# Side-chain substitutions in a minibinder against holo-[acyl-carrier-protein] synthase

The target is holo-[acyl-carrier-protein] synthase from a Clostridiales bacterium.

Target sequence: MLVGIDVLDVVRMEKFVQNEHFLEKYFTPYEIEYVSKTYRQTLSLAGIYAAKEAFLKALGIGIGGGINLNEIEVNHETNGKPYLQVVSGKAQIMLKSMNVLDIQISISHSDEMATAICILETSNNQKDDKNK

Starting binder: MSKLTKENIAKLKDEFGDRMEALSEDQQKEAAEAYQKAYDETGDEDKAFVEAFMVRMDIEYGR

Here is the predicted structure of the unmutated complex.
Amino acid sequence: MLVGIDVLDVVRMEKFVQNEHFLEKYFTPYEIEYVSKTYRQTLSLAGIYAAKEAFLKALGIGIGGGINLNEIEVNHETNGKPYLQVVSGKAQIMLKSMNVLDIQISISHSDEMATAICILETSNNQKDDKNK
Amino acid sequence: MSKLTKENIAKLKDEFGDRMEALSEDQQKEAAEAYQKAYDETGDEDKAFVEAFMVRMDIEYGR
Repeated sequence: MLVGIDVLDVVRMEKFVQNEHFLEKYFTPYEIEYVSKTYRQTLSLAGIYAAKEAFLKALGIGIGGGINLNEIEVNHETNGKPYLQVVSGKAQIMLKSMNVLDIQISISHSDEMATAICILETSNNQKDDKNK
Repeated sequence: MSKLTKENIAKLKDEFGDRMEALSEDQQKEAAEAYQKAYDETGDEDKAFVEAFMVRMDIEYGR
């Protein structure tokens, strides 16, 4: 089992939520459309960004790791529950090399902070996460 | 390194914290120069911060 967590200040995202070049480079068209339709766009973007960062931390990827955030997409079920999918190649290769079986996220926020946790279920641990 | 570049690095460290601190000194300078270029072109600090952050992101993804 691999775990990543991210916490960020929601107001920081205010300068990013209206910047088309930033959004198009690091977010999928689905995510951009989702945020554009929400009442609290900055909060929505902050949650998605935190989830993507939590995922990268769970993989152990830092600066120079070679995965663009737009390889990762945070979607929402009809009930609003978020889930994370890997939508392109480098992240998919990394998941396969680490024997990741499942990706779980949770997003929580206040007016001021967005937090996300990502849990990766793996089979390459000596402890064998299948039983834990 | 110029006084203005040092001031911009300080702004970026205050705004972005660990994400800026993790960069080498030369990489921090590069982000600060992107900040100043964007600010000179637009007069908009928010656009300048975003451009500087995108330099950090480009470094992360391996130009």

All structures and binding effects described here are computed predictions, not measurements.

1. The first mutant carries L23I, in a binder loop where leucine only grazes target I63. This substitution should leave binding much like that of the starting design, which remains the baseline. Isoleucine makes no steady contact with the target, so the position is probably too peripheral for a change in branching to matter.

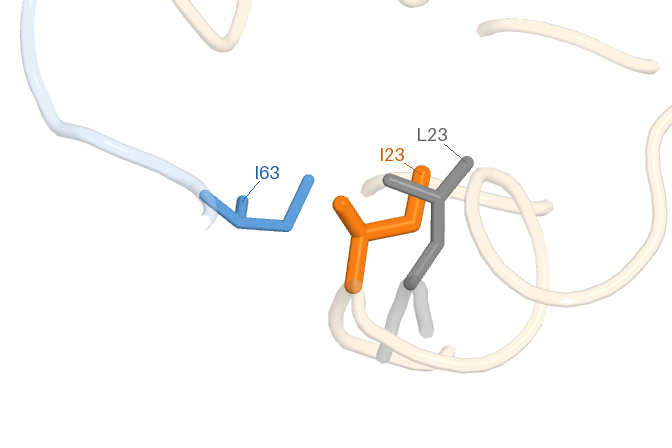
L23I beside target I63, with the old side chain in gray, the new one in orange and the target in blue. Dashes in these pictures mark polar contacts in a single prediction; a bond that most other predictions lack is treated as absent in the text.

2. M57Q puts an amide in binder helix 4, where methionine rests against target Y26 and L69. The predicted change in binding is negligible, and methionine is kept. Glutamine still meets Y26 and hydrogen-bonds to target Y49 and E53, but gives up L69. Binder Y61 gains a backbone hydrogen bond with target G66 while losing contacts with target Y26, N68 and L69. The gains and losses plausibly cancel.

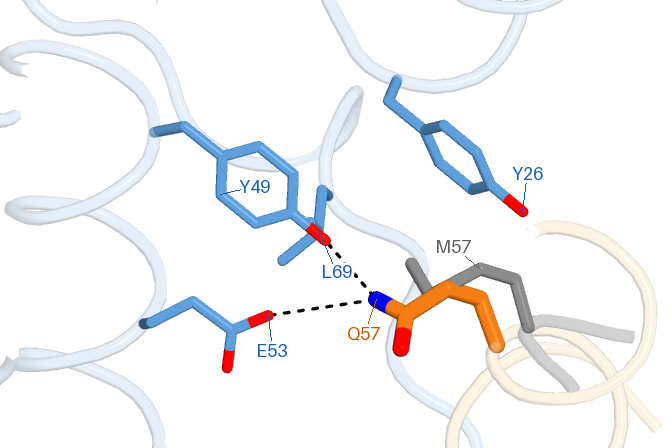
M57Q with target Y26, Y49, E53 and L69.

3. E60M replaces a helix 4 glutamate that lies against target I63. With this substitution, the predicted affinity rises sharply, and the mutant becomes the baseline. Methionine meets the same isoleucine, and its flexible, nonpolar chain probably suits that neighbor better than a carboxylate, which is costly to shield from water. Other changes may contribute: binder R19 hydrogen-bonds to the backbone of target V7, binder F53 reaches target Y49, and binder R56 forms a salt bridge with target E53. Binder Y61 loses its packing against target Y26, I67 and N68.

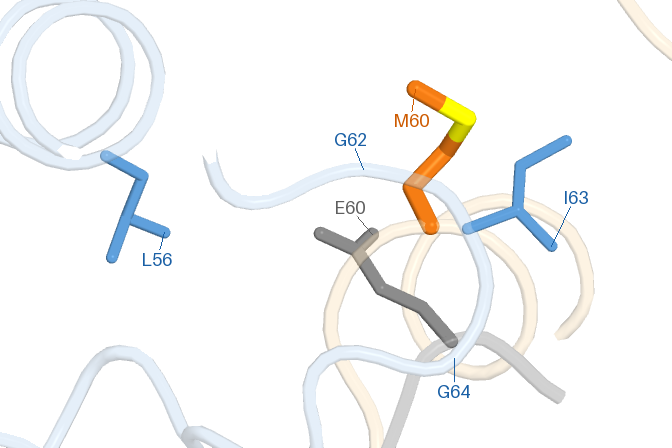
E60M with target L56, G62, I63 and G64.

4. M60S exchanges that methionine, in contact with target I63, for a small polar residue. The mutant is predicted to bind far less strongly than the baseline. Serine forms a backbone-to-backbone hydrogen bond with target G66 but no longer covers I63. Binder Y61 returns to its earlier packing partners and stops leaning on target E53, while binder M57 loses target Y49. The new hydrogen bond seems a poor trade for the fit of methionine.

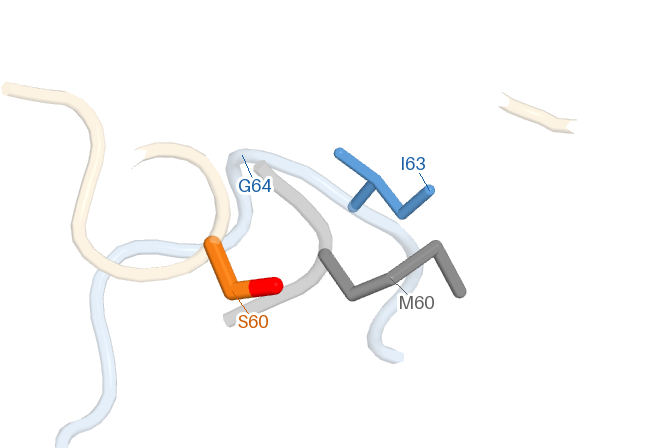
M60S with target I63 and G64.

5. R63M alters the binder's C-terminal residue, a loop arginine that brushes target G66 and K90. The substitution is harmful to predicted binding, and arginine stays. Methionine finds no lasting partner on the target. Loss of the positive charge may matter, but such faint contacts do not explain the result.

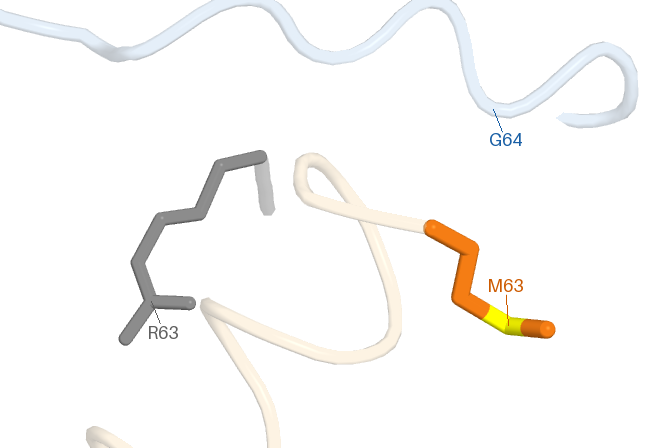
R63M near target G64, with the old binder superimposed on the new pose.

6. E51P places proline in helix 4, at a glutamate that hydrogen-bonds to target H21. As a result, the modelled interaction is severely undermined. Proline has no steady contact with the target. It also lacks the backbone NH that a helix uses for hydrogen bonding, so it may distort the segment that carries most of the interface.

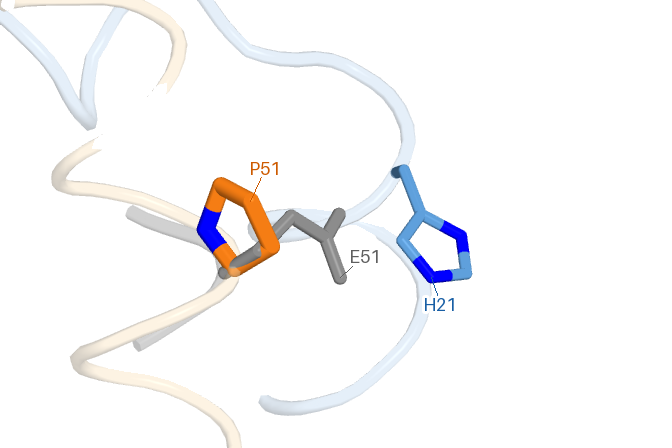
E51P with target H21.

7. M54W enlarges a helix 4 methionine that nestles among target H21, F22, K25 and Y26 and hydrogen-bonds through its backbone to Y26. Tryptophan here should make binding much weaker. The mutant cannot be placed on the target with confidence, so its contacts are unknown. A reasonable inference is that the rigid indole is too bulky for a space to which methionine can adapt.

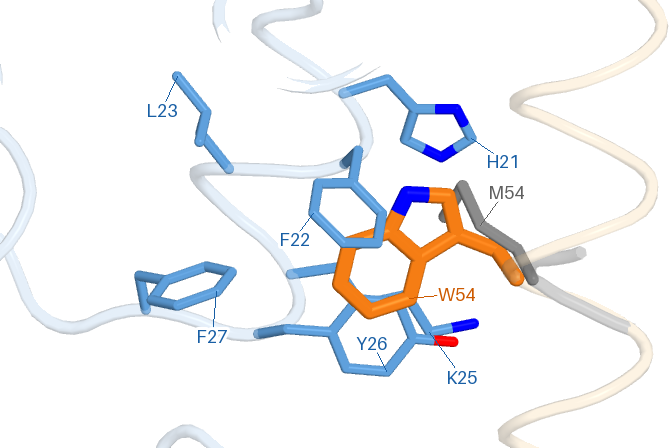
M54W superimposed on the baseline pose, with target H21, F22, L23, K25, Y26 and F27.

8. M60L swaps the binder methionine beside target I63 for another hydrophobic residue of similar size. The computed effect on binding is a large decrease. Leucine still lies against I63, although binder Y61 loses its packing with target L69. Hydrophobicity alone is apparently insufficient at position 60: the reach and flexibility of an unbranched chain may be what distinguish methionine from leucine.

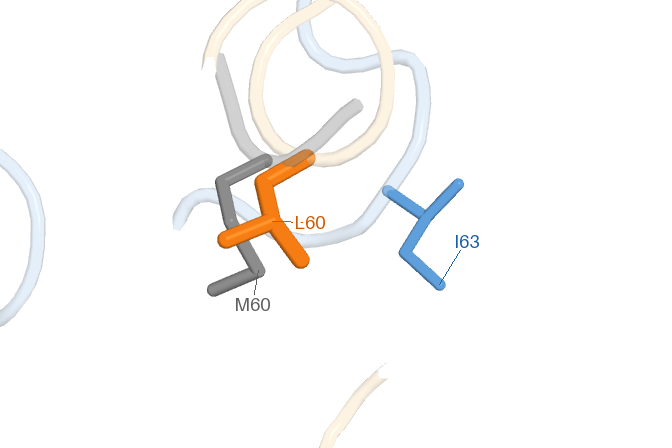
M60L with target I63.

9. R63H puts histidine in place of the binder's terminal arginine, which lightly touches target G66 and K90. With this substitution, the predicted affinity falls. Histidine makes only a glancing contact with target N68. It is shorter than arginine and mostly uncharged at neutral pH, but the contacts do not show whether either difference is responsible.

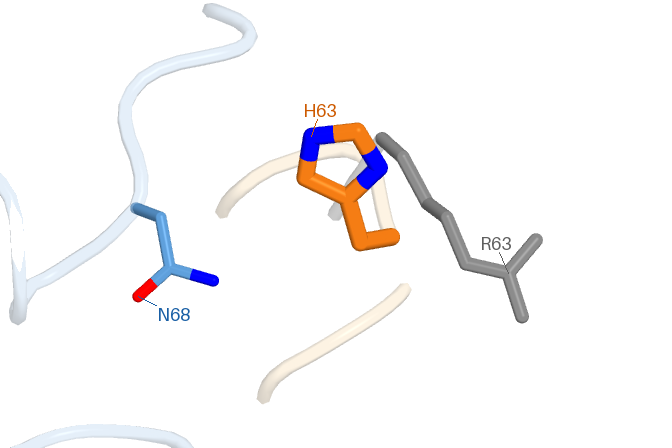
R63H near target N68, with the old binder superimposed on the new pose.

10. R63D reverses the charge of the same binder residue, at the fringe of target G66 and K90. In the prediction, this mutant binds less strongly than the baseline. Aspartate holds no stable contact. Methionine, histidine and aspartate all lack arginine's full positive charge, which suggests an electrostatic role, though no acidic partner on the target is evident.

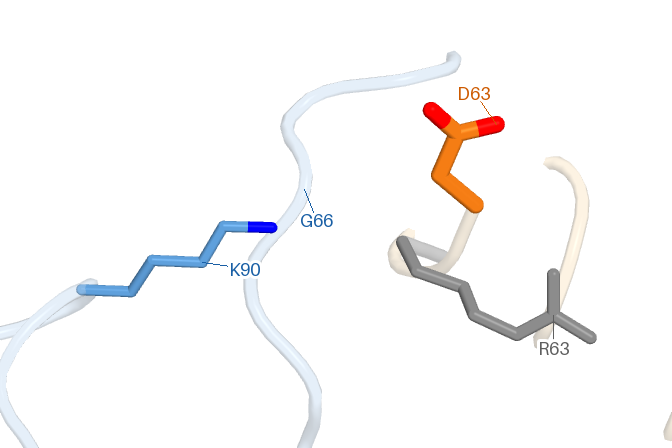
R63D with target G66 and K90.

11. R19H changes a helix 2 arginine that forms a salt bridge with target D6 and a hydrogen bond to the backbone of target V7. The substitution is expected to be detrimental to binding. Histidine hydrogen-bonds to D6, but the ion pair and the backbone contact are gone. Arginine's length and charged guanidinium group probably let it engage both features of this target strand at once.

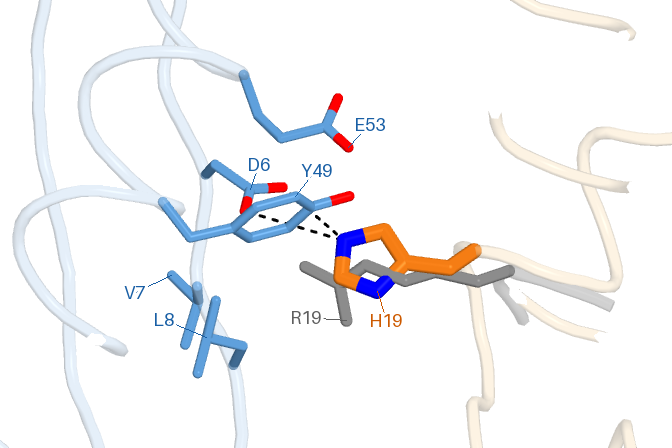
R19H with target D6, V7, L8, Y49 and E53.

12. K47I replaces a helix 4 lysine in marginal contact with target N19. The modelled interaction is essentially undisturbed, and the substitution is not carried forward. Isoleucine does not settle against the target. Added hydrophobic surface presumably offers little when there is nothing opposite to bury it.

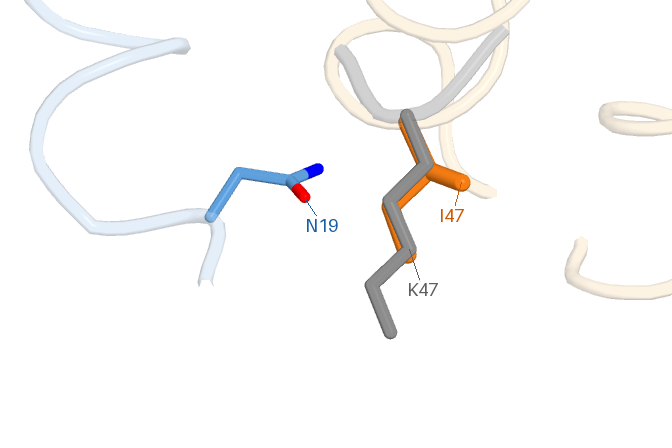
K47I with target N19.

13. E15D shortens a helix 1 glutamate that lies along target R12 and forms salt bridges with both R12 and target K15. The shorter side chain should make binding far weaker. Aspartate keeps only the salt bridge to R12, and binder R19 loses its hydrogen bond to the backbone of target V7. Since the charge is unchanged, reach is the likely cause: one methylene group appears to decide whether the carboxylate can serve both partners.

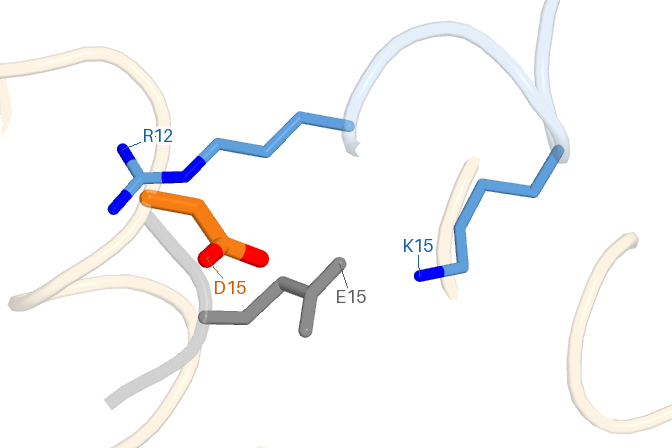
E15D with target R12 and K15.

14. R56I introduces a branched hydrocarbon in helix 4, where arginine hydrogen-bonds to target Y49 and pairs with target E53. The predicted change in binding is a steep decrease. Isoleucine makes no persistent contact, and the losses spread: binder R19 parts from target V7, binder M54 from target K25, and binder M57 from target Y49. The arginine may act as a polar anchor that keeps other contacts in register.

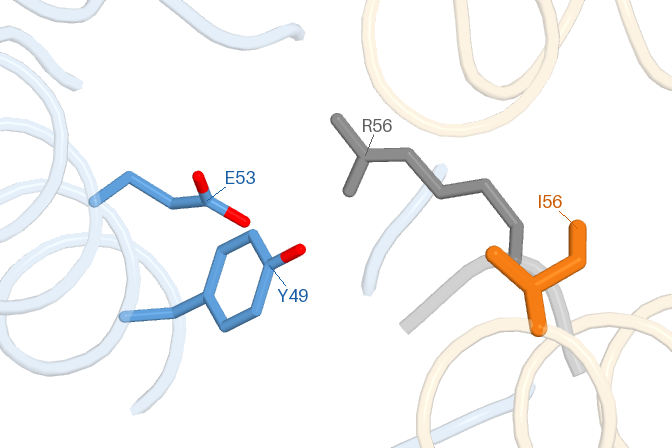
R56I with target Y49 and E53.

15. M57I introduces the same side chain at the next binder position, where methionine sits against target Y26, Y49 and L69. With this substitution, the predicted affinity rises greatly, and the mutant, which retains E60M, becomes the baseline. Isoleucine touches the same residues, so the contacts alone do not explain the gain. It may fill this hydrophobic site more snugly, or lose less freedom on binding, than the more flexible methionine and glutamine.

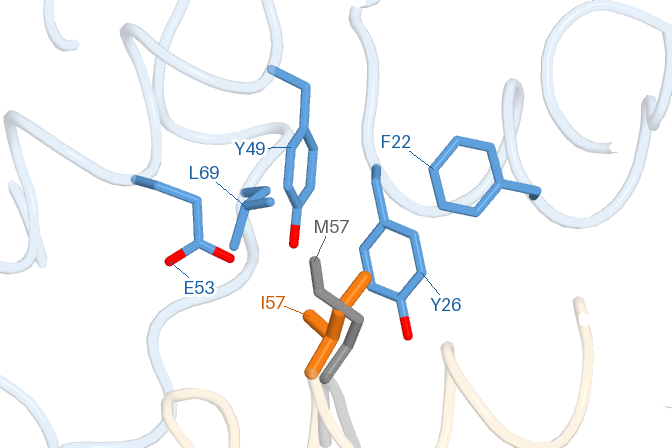
M57I with target F22, Y26, Y49, E53 and L69.

16. D14S removes a negative charge from helix 1, at an aspartate that just reaches target R12. The mutant is predicted to bind about as strongly as the baseline and is not adopted. Serine is equally marginal against R12, and binder R63 gains a backbone hydrogen bond with target G64 to no evident benefit. Unlike binder E15, this aspartate seems too loosely engaged for its charge to count.

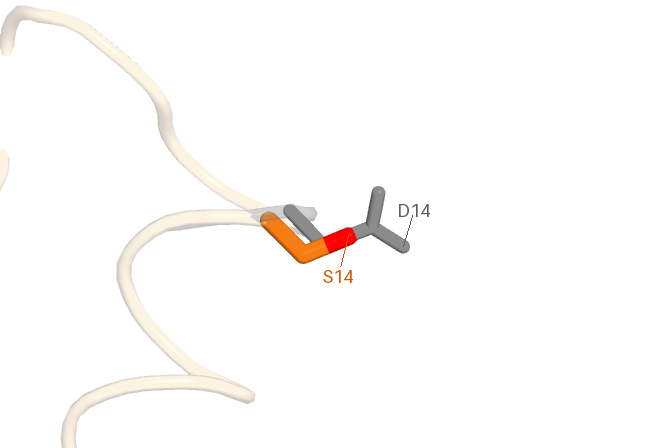
D14S, with no target residue near enough to be drawn.

The best design overall combines E60M and M57I. Its interface is modelled with confidence, and it is predicted to bind far more strongly than the starting binder.

Final binder: MSKLTKENIAKLKDEFGDRMEALSEDQQKEAAEAYQKAYDETGDEDKAFVEAFMVRIDIMYGR

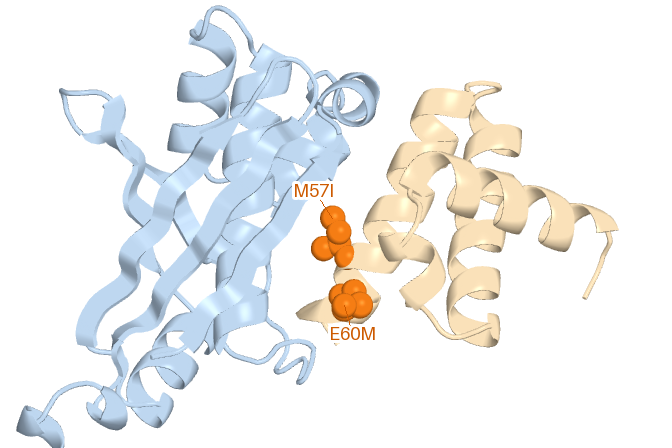
The final complex, with the target in pale blue, the binder in pale orange and the side chains that differ from the start as orange spheres.

Against this target, the predictions favor a closely fitted hydrophobic face on binder helix 4. Isoleucine is preferred at position 57, against target Y26, Y49 and L69. Methionine is preferred at 54, among target H21, F22, K25 and Y26. It is also preferred at 60, where it meets target I63 when introduced, although that contact is not prominent in the final model. Binder F16, D46, F49, V50, F53 and Y61 supply further packing, but no substitution tests them.

Around this face, the predictions favor long charged side chains that reach more than one partner: binder E15 for target R12 and K15, binder R19 for target D6, E53 and the V7 backbone, and binder R56 for target Y49 and E53. Binder E51 adds a hydrogen bond to target H21, and the untested binder D58 pairs with target K25. Arginine is also favored at binder position 63, for reasons the contacts leave unclear.

The predictions disfavor shortening or neutralizing the binder's charged anchors, as well as proline at 51, tryptophan at 54, and glutamate, serine or leucine at 60. The substitutions tried at peripheral positions 14, 23 and 47 make little predicted difference.